# Fitting a nanobody to an IS3 family transposase

The surface covered by this nanobody is a patch of helix and adjoining loop on an IS3 family transposase from Piscirickettsia salmonis, where charged and nonpolar side chains lie close together. All structures and binding outcomes described here are computed, not measured.

Target sequence: MVACNLVTLPRASYYRKKQHQSDDAEIISELKTLASKHKRWGCDKMVAYLKNKGKPWNHKRIRRVYIEMGLNT

Starting nanobody: QVKLQESGGGLVQPGESLTLSCAVSVRLSDFNLVGWYRQAPGKQREMVASINKDGTPFYLDSVKGRFTVSRDNTKNTVKLQMNSLKPEDTAIYYCNAAILRDGVLTMYWGQGTQVTVSS

A model of the two together, with the target as the first chain:
């Protein structure tokens, strides 16, 4: 059994994910700066900081990049 | 001491390819994130490509599909394959390696290698 939800993402979600692939370089640069300046800041604090600065990236995307960068270790 | 040495830069025509290489003086597998930044005259340094311990790459949007970053932990080298080069890719390219220990991120930089794409 294959449902549309299991095979395809909602169009809005898919479109947003594809458009924001180009911003991963910017997210990485911002997270590297924060990690070099703020000893012991974790993912939640970095996400909150970036959101408060008005960055357009959602929490889930920032957390994914944080983890993929290896900052959680 | 950690030392990063770039090579492979040069002058090329639009549409041509170059391969940049970065030799790392210590065990490459220890680094959380390694890759390449570039800086064109009068502009800020920007990340071009990075690759994490698991081999997951990250790219600047304007180079996606044209550039490929890779790491070879057995040779302690990081490479950037640059295809379909454009004049706007002209810059000094820097190898960068970052290691996270006890909540502190330390970044190491190479000296840079010039890439010039003539118009």
């Amino acid at each position: 059994m294959v449902a549309c939800n299991l095979v395809t993402l909602p169009r809005a979600s898919y479109y947003r994910k594809k458009q924001h692939q180009s911003d991963d370089a910017e997210i990485i640069s911002e997270l590297k700066t924060l990690a070099s300046k703020h000893k012991r800041w974790g993912c939640d604090k970095m996400v909150a900081y970036l959101k408060n600065k008005g960055k357009p990236w959602n929490h889930k995307r920032i957390r994914r990049v944080y983890i993929e960068m290896g900052l959680n270790t | 001491q950690v030392k990063l040495q770039e090579s492979g830069g040069g002058l090329v025509q639009p549409g041509e390819s170059l391969t940049l290489s970065c030799a790392v003086s210590v065990r490459l597998s220890d680094f959380n994130l390694v890759g390449w930044y570039r800086q064109a005259p009068g502009k800020q340094r920007e990340m071009v490509a990075s690759i994490n311990k698991d081999g997951t790459p990250f790219y600047l949007d304007s180079v996606k599909g044209r550039f490929t970053v890779s790491r070879d932990n057995t040779k302690n080298t990081v490479k950037l394959q640059m295809n379909s080069l454009k004049p706007e890719d002209t810059a000094i390219y820097y190898c960068n390696a970052a290691i996270l220990r006890d909540g502190v991120l330390t970044m190491y930089w190479g000296q840079g290698t010039q890439v010039t794409v003539s118009s």

Residues are numbered sequentially along each chain, not by an antibody scheme. CDR1, CDR2 and CDR3 are the nanobody's variable loops. Each mutant is made from, and compared with, the best design so far, called the reference. The first reference is the starting nanobody, which has no reliable placement on the target.

## 1. Ala98Lys

Is Ala98Lys in the binder's CDR3 worth making?

Result: Probably not; binding is predicted to fall. A methyl group gives way to a long, positive side chain. Neither version settles on the target, so no contact explains the loss. The reference stays.

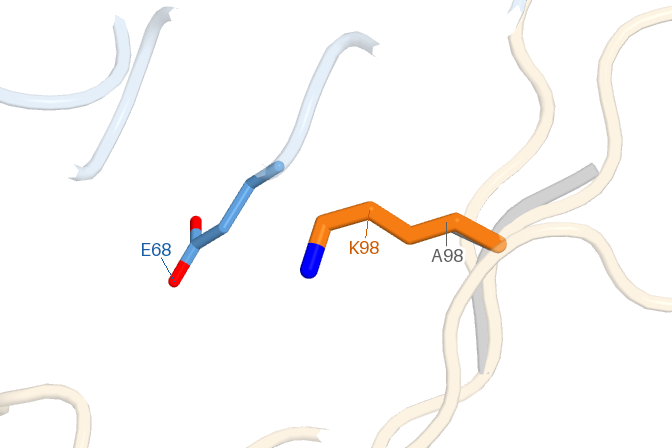
Ala98Lys near target Glu68, with the old binder laid onto the new pose; in close-ups the old side chain is gray, the new one orange and target residues blue. In every panel, a dashed line is a polar contact in that particular model; a bond that most other predictions lack is treated as absent in the text.

## 2. Asn96Gly

Does Asn96Gly, at the base of CDR3, weaken or strengthen the binder's grip?

Result: It weakens the predicted grip. Glycine removes a hydrogen-bonding amide and loosens the backbone, but with both poses uncertain, neither effect can be blamed. Asn96 stays.

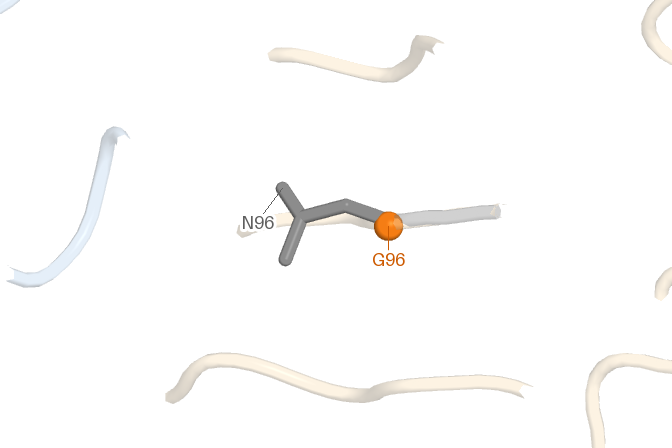
Asn96Gly, with the old binder laid onto the new pose and no target residue close enough to draw.

## 3. Ala98Tyr

Does the Ala98Tyr mutant hold the target as well as the reference?

Result: No, it is predicted to hold less well, and its pose remains uncertain. Since lysine and tyrosine both do worse than alanine, this CDR3 position may have little room. Ala98 is kept.

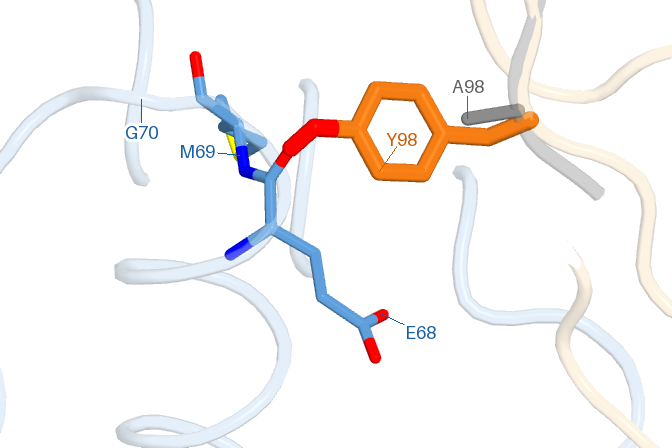
Ala98Tyr near target Glu68, Met69 and Gly70, with the old binder laid onto the new pose.

## 4. Thr56Asn

Would Thr56Asn in CDR2 pay off?

Result: Not for binding; no real change is expected. One small, neutral, polar side chain replaces another, and the binder still finds no dependable position. The reference stands.

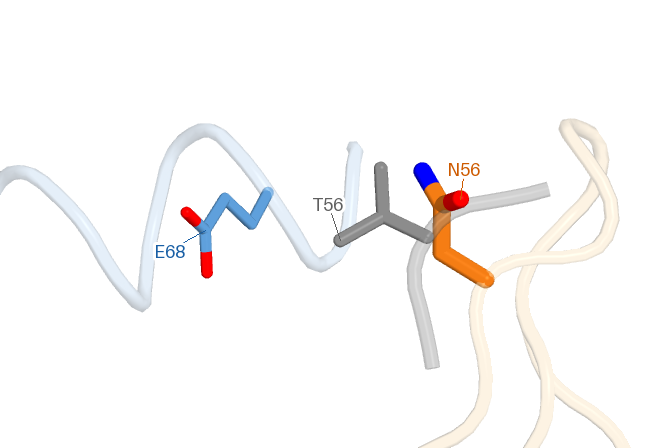
Thr56Asn near target Glu68.

## 5. Leu105Val

Does Leu105Val in CDR3 tighten or loosen the grip?

Result: It loosens it, according to the prediction. Valine is nonpolar like leucine, but shorter and branched nearer the backbone. Neither pose is firm enough to show whether that matters. Leu105 stays.

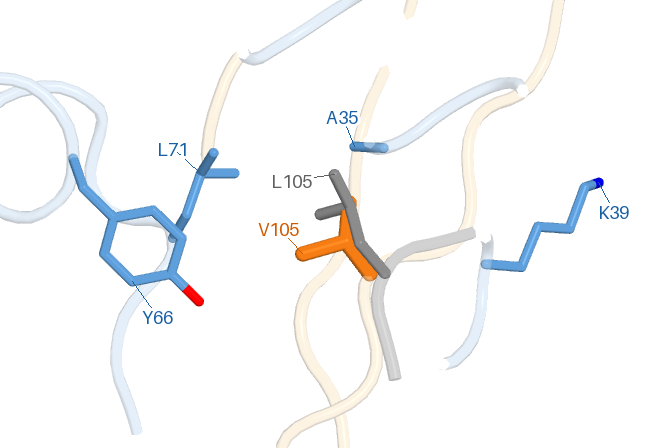
Leu105Val near target Ala35, Lys39, Tyr66 and Leu71, with the old binder laid onto the new pose.

## 6. Leu105Tyr

Does the binder hold on as well with Leu105Tyr?

Result: No, its predicted hold is weaker. There are again no trustworthy contacts, but losses with both a smaller and a larger residue suggest that leucine's shape suits this position. The mutation is dropped.

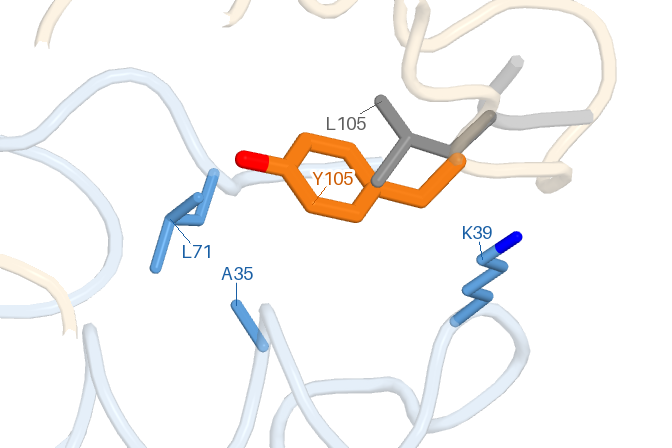
Leu105Tyr near target Ala35, Lys39 and Leu71, with the old binder laid onto the new pose.

## 7. Phe58Ile/Leu105Asn

Is Phe58Ile/Leu105Asn, pairing CDR2 and CDR3 mutations, worthwhile?

Result: Probably not; weaker binding is predicted. The binder gives up an aromatic ring at 58 and turns polar at 105. The pose stays unresolved, and the loss cannot be assigned to either mutation. Neither is kept.

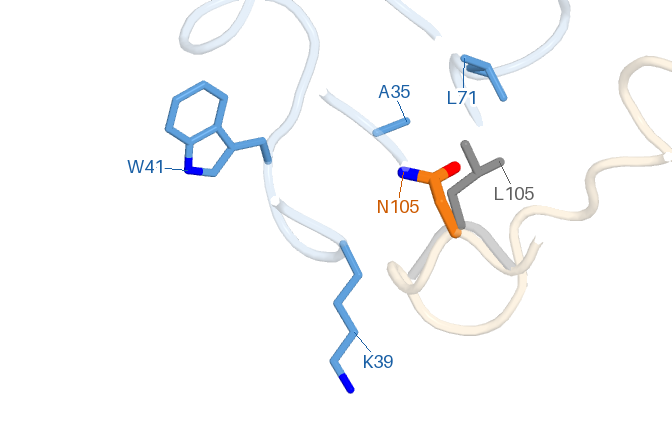
Leu105Asn near target Ala35, Lys39, Trp41 and Leu71, with the old binder laid onto the new pose.

## 8. Leu33Pro

Which way does Leu33Pro in CDR1 move the grip?

Result: It is predicted to weaken it. Proline restricts the backbone and removes its hydrogen-bond donor, which could distort the loop, though no reliable pose confirms this. The starting nanobody remains the reference.

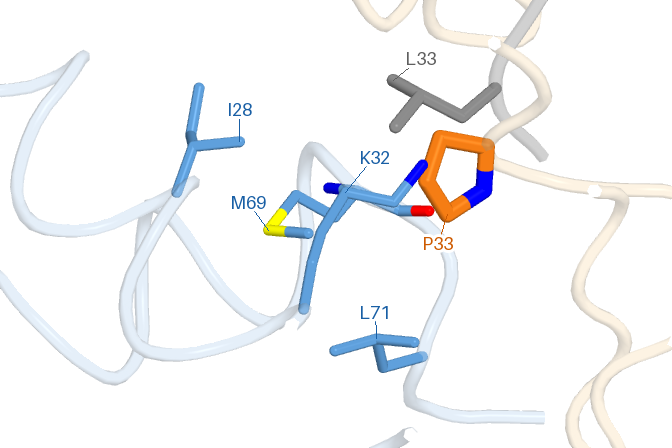
Leu33Pro near target Ile28, Lys32, Met69 and Leu71.

## 9. Met107Asp

Does the Met107Asp mutant hold the target as well as before?

Result: Yes, and it is predicted to hold far better. With methionine at this CDR3 position, the binder has no settled pose. With aspartate it gains one, and the new carboxylate forms a salt bridge with target Lys32. Pairing with that positive charge probably anchors the nanobody. This mutant becomes the reference.

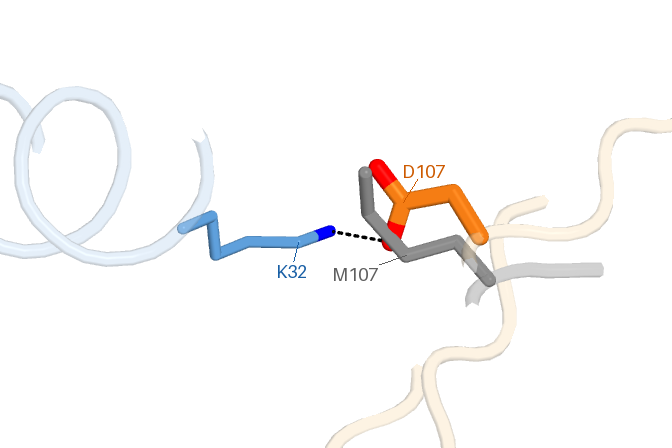
Met107Asp with target Lys32.

## 10. Asn32Ile

Is Asn32Ile in the binder's CDR1 worth adding?

Result: Probably, yes; a gain in binding is predicted. The asparagine only grazes target Met69 and Gly70, whereas isoleucine rests against Gly70. Glycine leaves its backbone exposed, and a branched nonpolar side chain plausibly covers that spot better than an amide. The new reference carries Asn32Ile/Met107Asp.

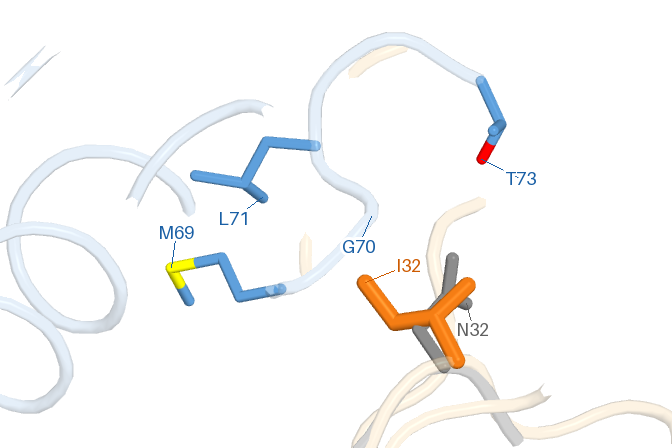
Asn32Ile near target Met69, Gly70, Leu71 and Thr73.

## 11. Thr56Lys/Val104Leu

Does Thr56Lys/Val104Leu weaken or strengthen the grip?

Result: It strengthens the predicted grip. In CDR2, Thr56 has no lasting target contact, while lysine reaches target Glu68 and lies against it. Their charges are complementary, although no salt bridge appears. In CDR3, Val104 touches target Lys39, and the longer leucine adds Ser36. Extra reach may help at either site, but the credit cannot be divided. Both mutations join the reference.

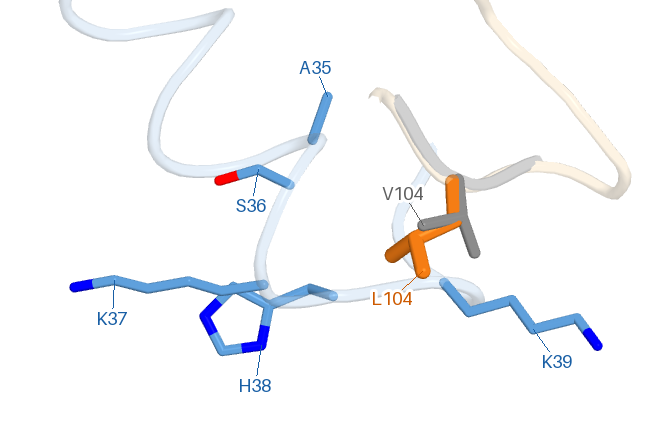
Val104Leu near target Ala35, Ser36, Lys37, His38 and Lys39.

## 12. Arg101Glu

Does the binder hold on as well with Arg101Glu in CDR3?

Result: Yes, about as well in the prediction. Neither side chain makes a steady contact with the target, which is probably why reversing the charge matters so little. The reference keeps Arg101.

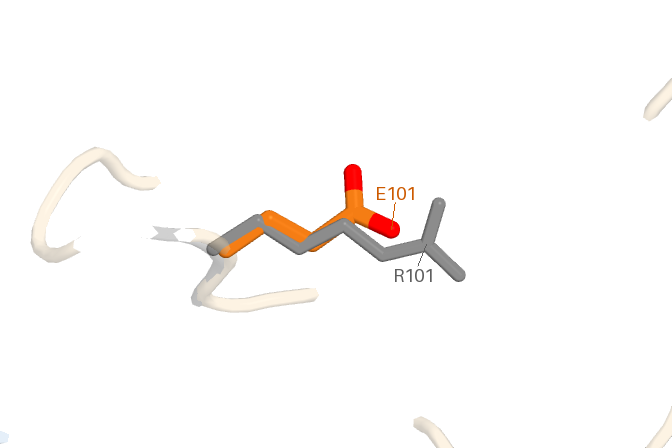
Arg101Glu, with no target residue close enough to draw.

## 13. Leu33Phe

Is there anything to gain from Leu33Phe?

Result: Not for binding; little change is expected. Binder Leu33 sits against target Met69, and the larger ring touches Ile28 as well. Elsewhere, binder Leu105 loses target Ser36, and binder Lys56 comes close to the like charge of target Arg64. These shifts may cancel the added packing. Leu33 stays.

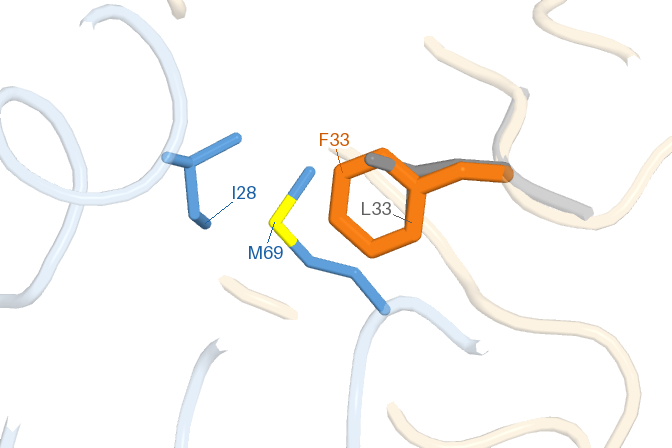
Leu33Phe with target Ile28 and Met69.

## 14. Lys56Arg

Does Lys56Arg firm up the grip or relax it?

Result: Neither; the predicted grip is essentially unchanged. Where lysine simply lies against target Glu68, arginine forms a salt bridge with it, but also approaches the positive target Arg64. Attraction and repulsion may offset each other. Lys56 is retained.

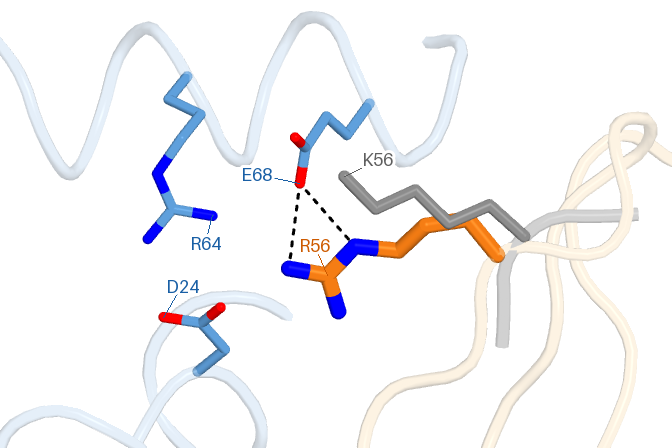
Lys56Arg near target Asp24, Arg64 and Glu68.

## 15. Leu100Ile

Does the Leu100Ile mutant hold on as well as the reference?

Result: Yes, a similar hold is predicted. Both isomers pack against target Leu71, so this CDR3 position seems to accept either shape. Nearby, binder Leu104 picks up target His38, while it and Leu105 both lose Ser36. The reference is unchanged.

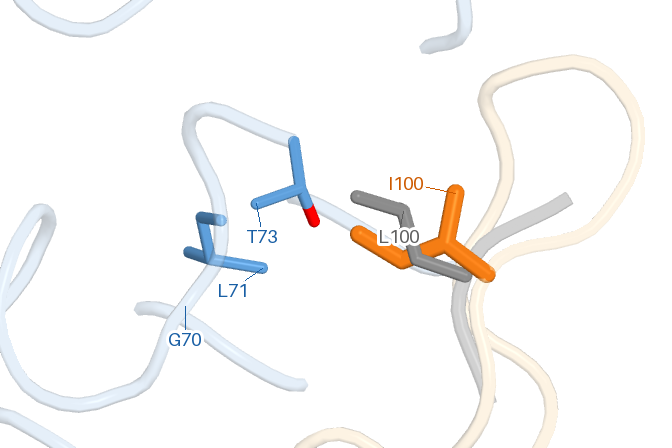
Leu100Ile near target Gly70, Leu71 and Thr73.

## 16. Leu33Val/Gly103Ser

Is Leu33Val/Gly103Ser worth making?

Result: Probably not; binding is predicted to fall sharply. Binder Val33 still meets target Met69, and Ser103 in CDR3 skims target Ala35, His38 and Lys39 just as glycine does. Binder Lys56 approaches target Arg64, but that also happens with Leu33Phe at no net cost. The contacts therefore do not explain the drop. The loop may need glycine's backbone freedom, or valine may fit less snugly. Neither mutation is kept.

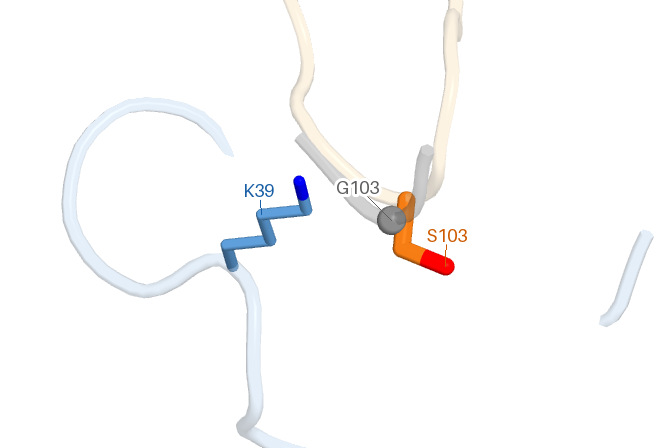
Gly103Ser near target Lys39.

## 17. Asn52Lys/Leu105Tyr

Does Asn52Lys/Leu105Tyr strengthen or weaken the grip?

Result: It greatly weakens the predicted grip, and the binder no longer has a reliable pose. In the reference, Asn52 in CDR2 hydrogen-bonds to the backbone of target Glu68. Binder Leu105 lies against target Lys32, Ala35 and Ser36, with a backbone-to-backbone hydrogen bond to Ala35. Lysine may be too long for the first role, and tyrosine too bulky for the second. Leu105Tyr alone also hurts the starting nanobody, but each mutation's share here is unknown. The reference stays.

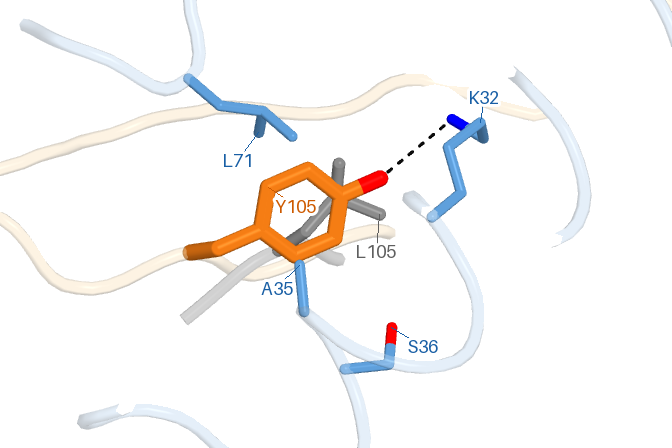
Leu105Tyr near target Lys32, Ala35, Ser36 and Leu71.

## The best design and what the target wants

The best design is Asn32Ile/Thr56Lys/Val104Leu/Met107Asp. It is predicted to bind far better than the starting nanobody, with moderate confidence in the modelled interface.

Final sequence: QVKLQESGGGLVQPGESLTLSCAVSVRLSDFILVGWYRQAPGKQREMVASINKDGKPFYLDSVKGRFTVSRDNTKNTVKLQMNSLKPEDTAIYYCNAAILRDGLLTDYWGQGTQVTVSS

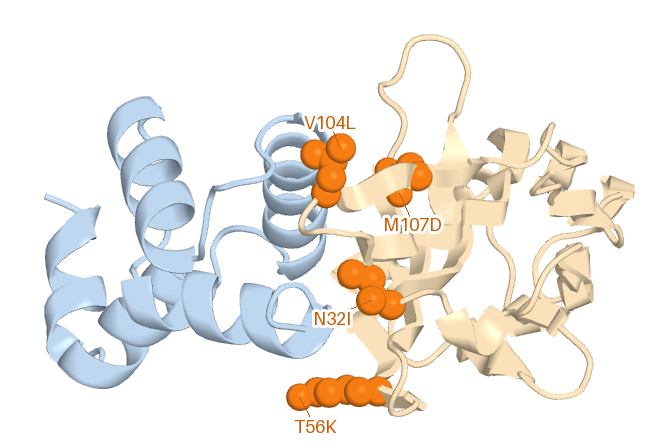
The whole final complex, with the target pale blue, the binder pale orange and side chains that differ from the start as orange spheres.

Above all, the predictions favor an acidic side chain at binder position 107, facing target Lys32. That lysine also hydrogen-bonds to binder Tyr37 and Asn96. Binder Asp102 makes another salt bridge, with target Lys39, though no mutant tests its value.

Around these charges, the predictions favor nonpolar side chains of moderate size. Binder Ile32 covers target Gly70, Leu33 meets Met69, and Leu100 meets Leu71, with phenylalanine tolerated at 33 and isoleucine at 100. Binder Leu104 and Leu105 span the target surface from Lys32 to Lys39, while framework Met47 rests on target Ala25 and Ile28.

At target Glu68, the favored design uses binder Asn52 for a backbone hydrogen bond, Phe58 for packing that extends to target Ile28, and a long basic residue at 56. Lysine and arginine serve about equally there.

The predictions argue against replacing binder Leu105, enlarging Ala98, or placing glycine at 96 or proline at 33, although most of that evidence comes from uncertain poses. Leu33Val/Gly103Ser and Asn52Lys/Leu105Tyr are both strongly disfavored as pairs. An added contact brings no predicted gain in the mutants where it comes with a positive charge close to target Arg64.